Designing a minibinder against RusA

The target is endodeoxyribonuclease RusA from Hyphomicrobiales, a member of a family of Holliday junction resolvases. The site comprises a strand, the loops at either end of it, and a nearby helix with its preceding loop. All structures and binding effects described here are computed, and none has been measured.

Target sequence: MIRLELPFPPSVNAMYANGGNKRGRHKTARYKAWMTEAGYRIKDSHRQGLREYSLSVAVKRPDKRCRDIDNLVKPINDLLQGSGIIKNDSHCEQLTLSWDSTLNCECLVCVEPFQLTSREDDHHGERCQ

Starting binder, 67 residues: QHYITMTLIPRAPSLARAEARVRRRLAADPAYAGIRLLRIEPRPDGRYAIRFRAPRETLKGGRFPNV

This is the structural model for those sequences.
């Protein structure tokens, strides 16, 4: 199990902007700053190149402005793939997303290998800790 | 696999309110087409685990239902 304590991730709306001078999207300073800070939390022992994986994300700070949870998973998967923790973010097999006020950090990410030969749709294999 | 198992653990809604909101949102909002509520289970800590089966493309963008 790979465990990361991260700063609160940017929402998808905060990762990209349509530039007035450039066509298409580009990454914002907020996204780049988050990636840099989160990157300092990654050790060589985390870079396991997982294929199929289970992802658990727990966040401490609730956002009452939004009725639905913004997709916090996209920047986390970008970090995991870019740092070599996972091979490809298309191989996520399970996702757990939780609000947890008891965390000692803003965002707790747990990543585990997922065994395709043991997949069961209704069984509980989602424990991170 | 075309689907992923997704679990949400909200802050502190009542079970009845959470179930009603989830069912209403999944039925009414086309952004959640293809997401299927599997079950809602109580946790030892007094919160609820809300389990979905969702298309894999859900991880690429958009929002997750909040209850």
């Amino acid at each position: 199990m790979i465990r990361l304590e991260l700063p609160f991730p940017p929402s998808v709306n905060a990762m990209y902007a349509n530039g007035g001078n450039k066509r298409g999207r580009h990454k914002t300073a907020r996204y780049k700053a988050w990636m840099t800070e989160a990157g300092y939390r990654i050790k060589d022992s985390h870079r396991q190149g997982l294929r199929e994986y289970s992802l658990s994300v727990a966040v401490k700070r609730p956002d009452k402005r939004c009725r639905d949870i913004d997709n916090l998973v996209k920047p986390i998967n970008d970090l995991l793939q870019g740092s070599g923790i996972i091979k490809n973010d298309s191989h996520c097999e399970q996702l757990t997303l939780s609000w947890d006020s008891t965390l000692n950090c803003e965002c707790l990410v747990c990543v585990e290998p997922f065994q395709l030969t043991s997949r069961e749709d209704d069984h509980h294999g989602e424990r991170c800790q | 696999q075309h689907y992923i198992t997704m679990t949400l653990i909200p802050r502190a809604p009542s079970l009845a309110r959470a179930e009603a909101r989830v069912r209403r949102r999944l039925a009414a909002d086309p952004a959640y087409a293809g997401i299927r509520l599997l079950r809602i289970e109580p946790r030892p800590d007094g919160r609820y685990a809300i389990r979905f089966r969702a298309p894999r493309e859900t991880l690429k963008g958009g929002r997750f239902p909040n209850v």

The binder's first strand pairs with the target's strand from E93 to W99, while its C-terminal loop lies against target D68 to V73. Each mutant is made from, and compared with, the best design so far, called the incumbent. Mutations are always in the binder.

N66H changes a residue in the binder's C-terminal loop that packs on target R67, D68 and I69 and hydrogen-bonds to the first two. The mutant is expected to be a weaker binder. Histidine touches only D68, the pose shifts, and hydrogen bonds to target N71 disappear. The ring may fit this stretch less well than the small amide.

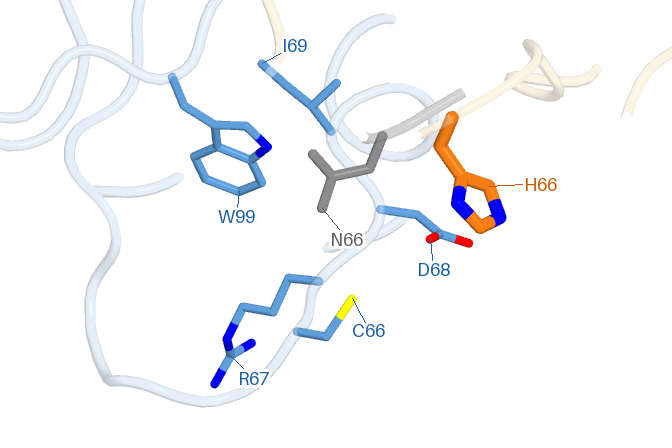
N66H near target R67, D68 and I69, with the old side chain gray, the new one orange and target residues blue. These views use one predicted model apiece and draw its polar contacts as dashes; the discussion ignores those that don't recur across predictions.

In the same loop, F64W replaces a phenylalanine that packs on target I69, N71, V73, L95 and L97 and bonds to the I69 backbone. It scores below the incumbent. Tryptophan contacts only D70, which suggests that the larger ring cannot settle into this mostly hydrophobic patch.

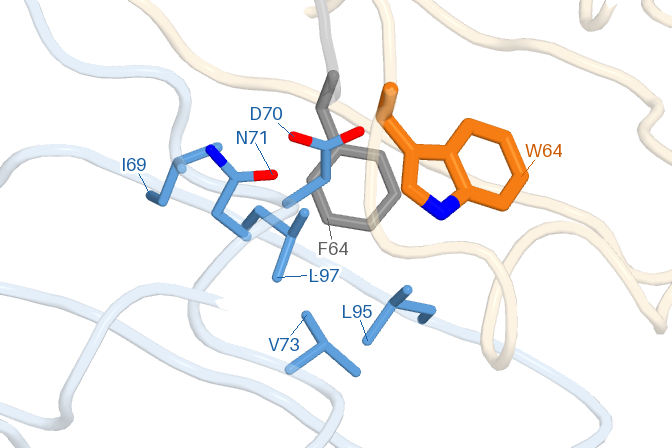
F64W with target I69, D70, N71, V73, L95 and L97.

N66T returns to the asparagine lying along target R67 to I69. Weaker binding is predicted. Threonine packs on I69 and bonds to its backbone but gives up R67 and D68, perhaps because its branched side chain has less reach.

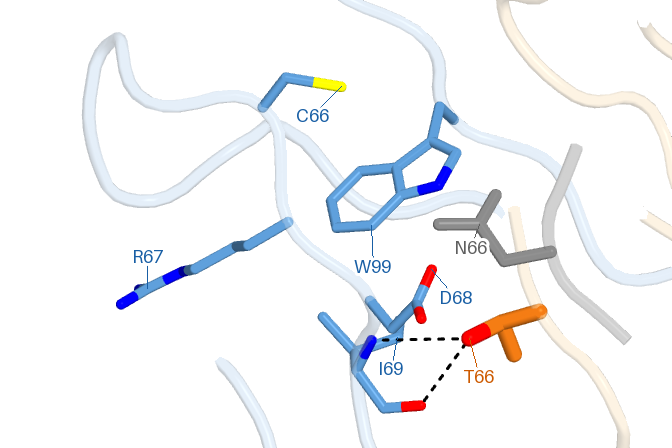
N66T beside target R67, D68 and I69.

N66R puts a long, positive side chain in place of that asparagine and its contacts with target R67 to I69. This mutant scores below the incumbent. Arginine forms a salt bridge with target D68, but the other contacts go and the pose shifts. A close fit seems to matter more here than complementary charge.

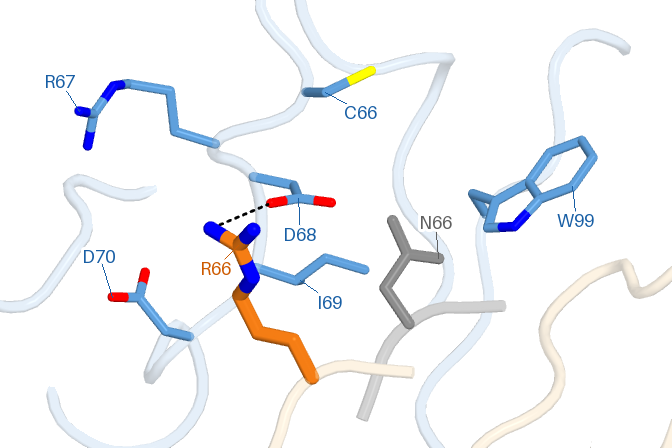
N66R with target R67, D68, I69 and D70.

I4L+R51E alters a first-strand residue that packs on target C92, E93 and Q94, and a third-strand residue that grazes target H124 and E126. The pair scores about level with the incumbent. In a shifted pose, leucine keeps C92 and E93, while glutamate makes no lasting contact. Both changes appear tolerable, though their effects could cancel.

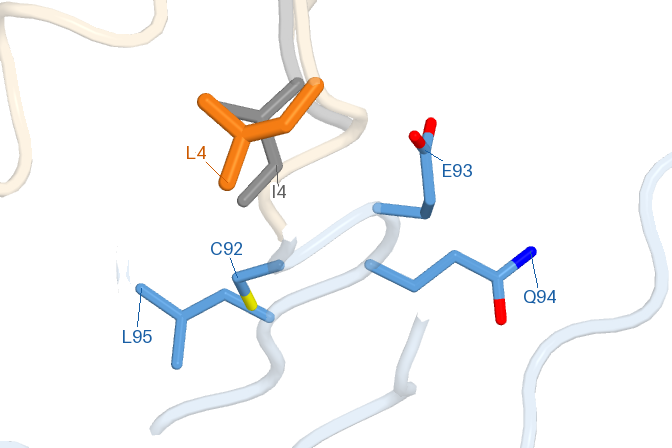
I4L next to target C92, E93, Q94 and L95.

L8M swaps a first-strand leucine that rests on target L97. Predicted binding is essentially unchanged. Methionine only brushes target I69 and L97, and the pose moves. New contacts from binder F64 to target D70 may offset those lost around target W99.

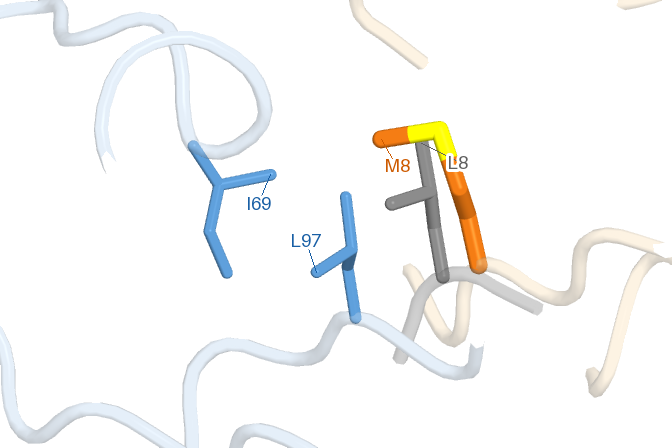
L8M with target I69 and L97.

L8F+R11K changes that leucine on target L97 together with a loop arginine that packs on target W99. The result is expected to be a weaker binder. Phenylalanine still meets L97, lysine finds no steady partner, and the shifted pose loses hydrogen bonds to target D68, N71 and W99. Either mutation could be responsible.

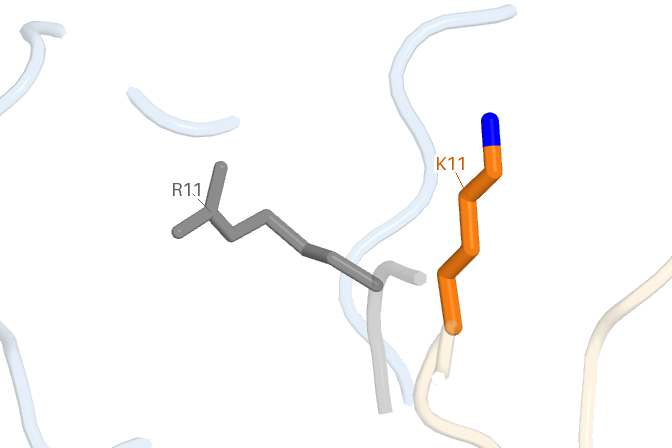
R11K, with the old binder laid onto the new pose and no target residue close enough to draw.

R47T+R56Y replaces two arginines. Binder R47, in the third strand, hydrogen-bonds to the backbone of target W99. Binder R56, in the second helix, bonds to the backbone of target S90 and C92 and forms a salt bridge with E93. The mutant scores far below the incumbent, and no reliable binding arrangement emerges. The arginines plausibly anchor opposite ends of the target strand, although their separate contributions are unknown.

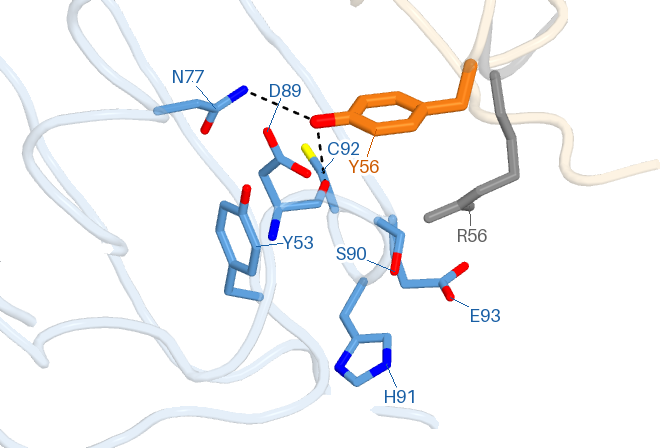
R56Y near target D89, S90, H91, C92 and E93.

I4F introduces an aromatic ring where isoleucine packs on target C92, E93 and Q94. It is expected to be a stronger binder and becomes the incumbent. Phenylalanine packs on E93 and reaches target L95, so added hydrophobic cover may explain the gain. The pose also shifts: binder F64 gains target D70, while binder I9 and R11 let go of target W99, and binder R25 loses its salt bridge with target D68.

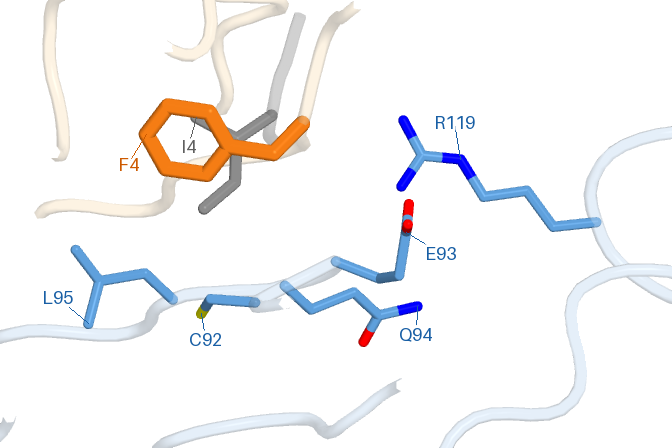
I4F with target C92, E93, Q94 and L95.

G61T adds a side chain to a second-helix glycine that, in this incumbent, has no steady target contact. The mutant scores lower. Threonine makes no lasting contact either, and although binder R11 regains target W99, binder F64 loses target L97. A branched residue may disturb the turn into the loop carrying F64.

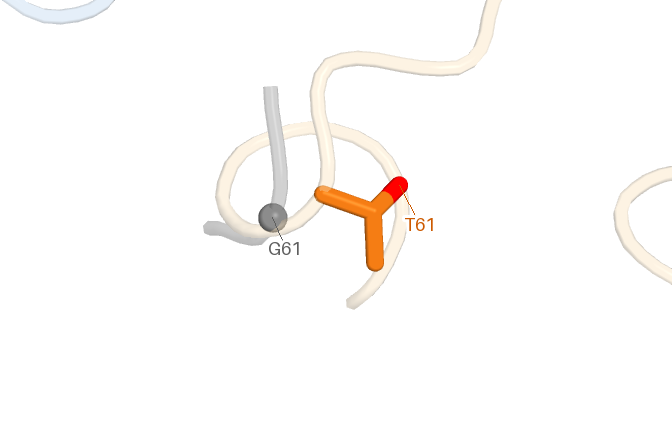
G61T, with no target residue near enough to draw.

K60H changes the neighbouring lysine, which also lacks a steady partner on the target. It scores above the incumbent and is carried forward. Histidine shows no stable contact at this stage, but binder N66 gains a hydrogen bond to target D70. Any benefit is probably indirect.

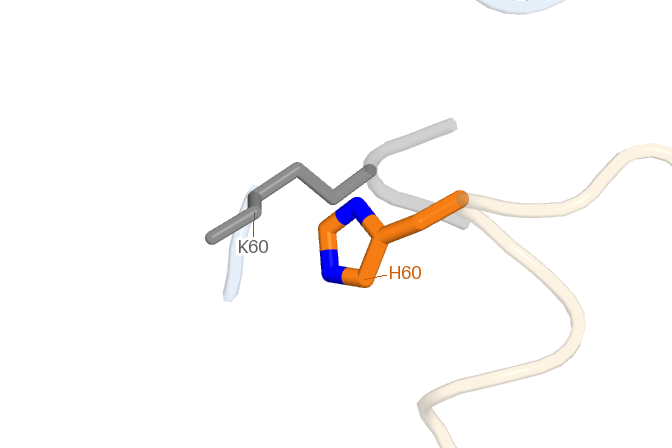
K60H, with no target residue within drawing range.

M6L replaces a first-strand methionine that by now only skims target L95. Stronger binding is predicted, and the mutation is kept. Leucine packs properly on L95, likely because its compact, less flexible side chain suits this hydrophobic spot beside the paired backbones.

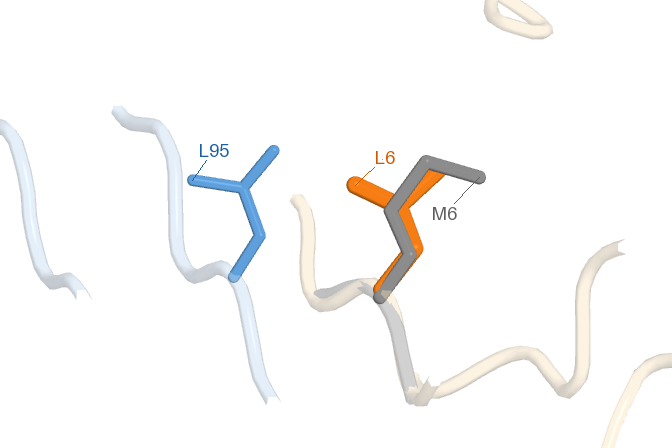
M6L beside target L95.

F4L+R47Y changes the phenylalanine on target E93 and L95 and the arginine bonded to the backbone of target W99. This is expected to be a much weaker binder. Leucine retains only E93, and tyrosine has no steady contact. Binder H60 also loses target D89 and S90, which it touches in the current incumbent. Leucine at position 4 seemed tolerable earlier, so suspicion falls on losing R47, but giving up the phenylalanine probably costs something too.

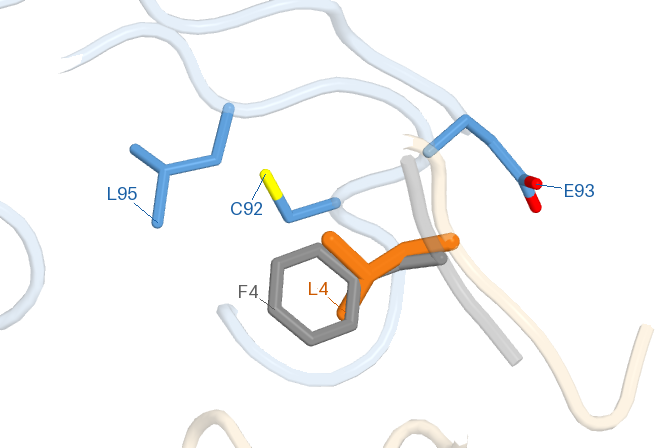
F4L with target C92, E93 and L95.

L8V shortens the leucine that packs on target L97. It scores below the incumbent. Valine scarcely reaches L97, and a new contact between binder F64 and target V73 evidently does not compensate. Since methionine was tolerated despite light contact, this position may need a side chain longer than valine.

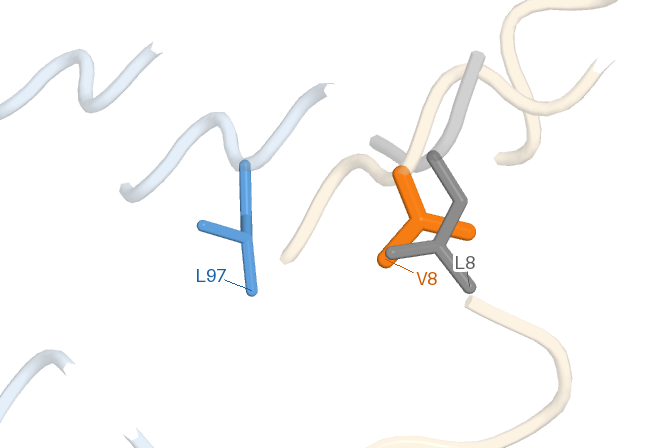
L8V next to target L97.

D29N removes the charge from a binder loop residue with no steady target contact. The prediction stays about the same. Asparagine makes no lasting contact either, consistent with a position outside the interface.

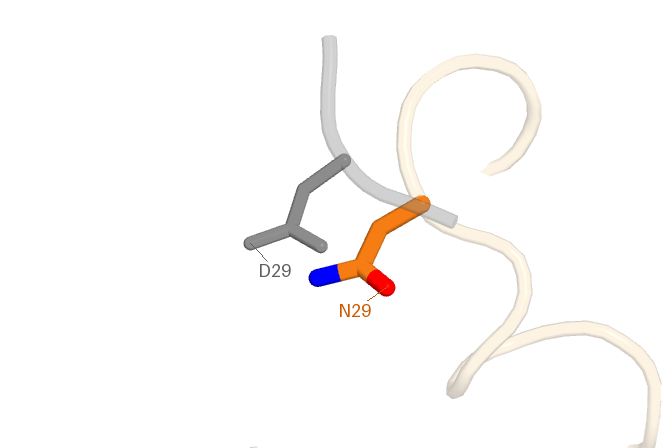
D29N, with no target residue close enough to show.

P10V+T58F changes the end of the first strand and a second-helix residue, neither in steady contact with the target. The pair scores above the incumbent and replaces it. Neither new side chain engages the target, though binder L59 regains its packing on target C92. The contacts do little to explain the gain, and neither mutation can be credited alone.

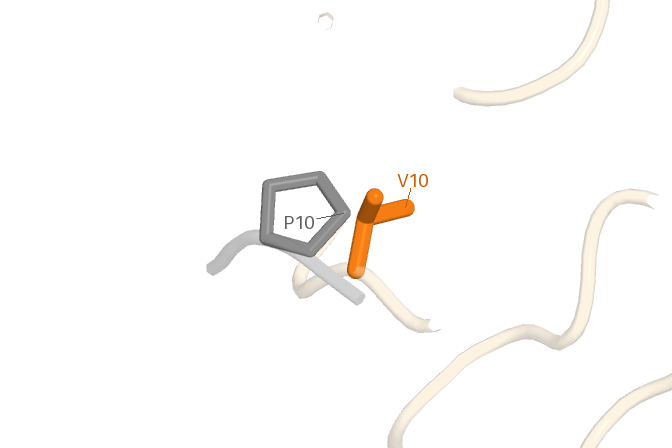
P10V, with no target residue near enough to appear.

T5K replaces a first-strand threonine whose backbone pairs with target E93 and L95 and which packs on Q94. The mutant scores roughly even with the incumbent and is not kept. Lysine preserves the backbone bonds and trades Q94 for packing and a salt bridge with target E120. That charge pair may be too exposed to add much.

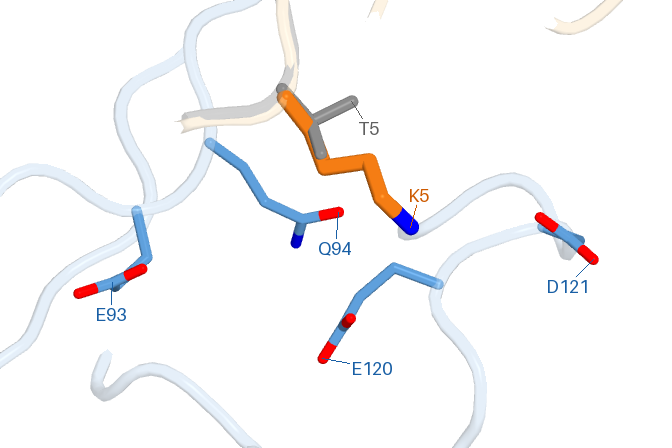
T5K with target E93, Q94, E120 and D121.

The best design overall carries I4F+M6L+P10V+T58F+K60H. It is expected to be a far stronger binder than the start, and its interface is predicted with confidence.

Final binder: QHYFTLTLIVRAPSLARAEARVRRRLAADPAYAGIRLLRIEPRPDGRYAIRFRAPREFLHGGRFPNV

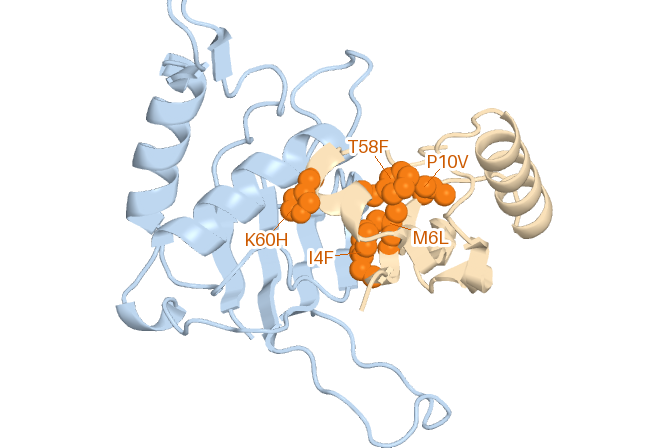
The final complex, with the target pale blue, the binder pale orange and the side chains that differ from the start as orange spheres.

For this target, the predictions favor a binder that pairs backbones with E93, L95 and L97 through binder positions 5, 7 and 9, then covers target L95 and L97 with well-fitted hydrophobic side chains. These are phenylalanine at 4, leucine at 6 and 8, and phenylalanine at 64. Arginines at 47 and 56 appear to secure the ends of the target strand, at W99 and at S90 to E93, though neither was changed alone. Nearby, binder L59 and H60 rest on target C92 and D89, and asparagine at 66 supplies a small polar partner for target D70. Valine at 10 and phenylalanine at 58 are favored as a pair, without direct contact.

The predictions argue against tryptophan at 64, valine at 8, threonine at 61, histidine, threonine or arginine at 66, and giving up the flanking arginines. New salt bridges to target D68 or E120 bring no predicted gain.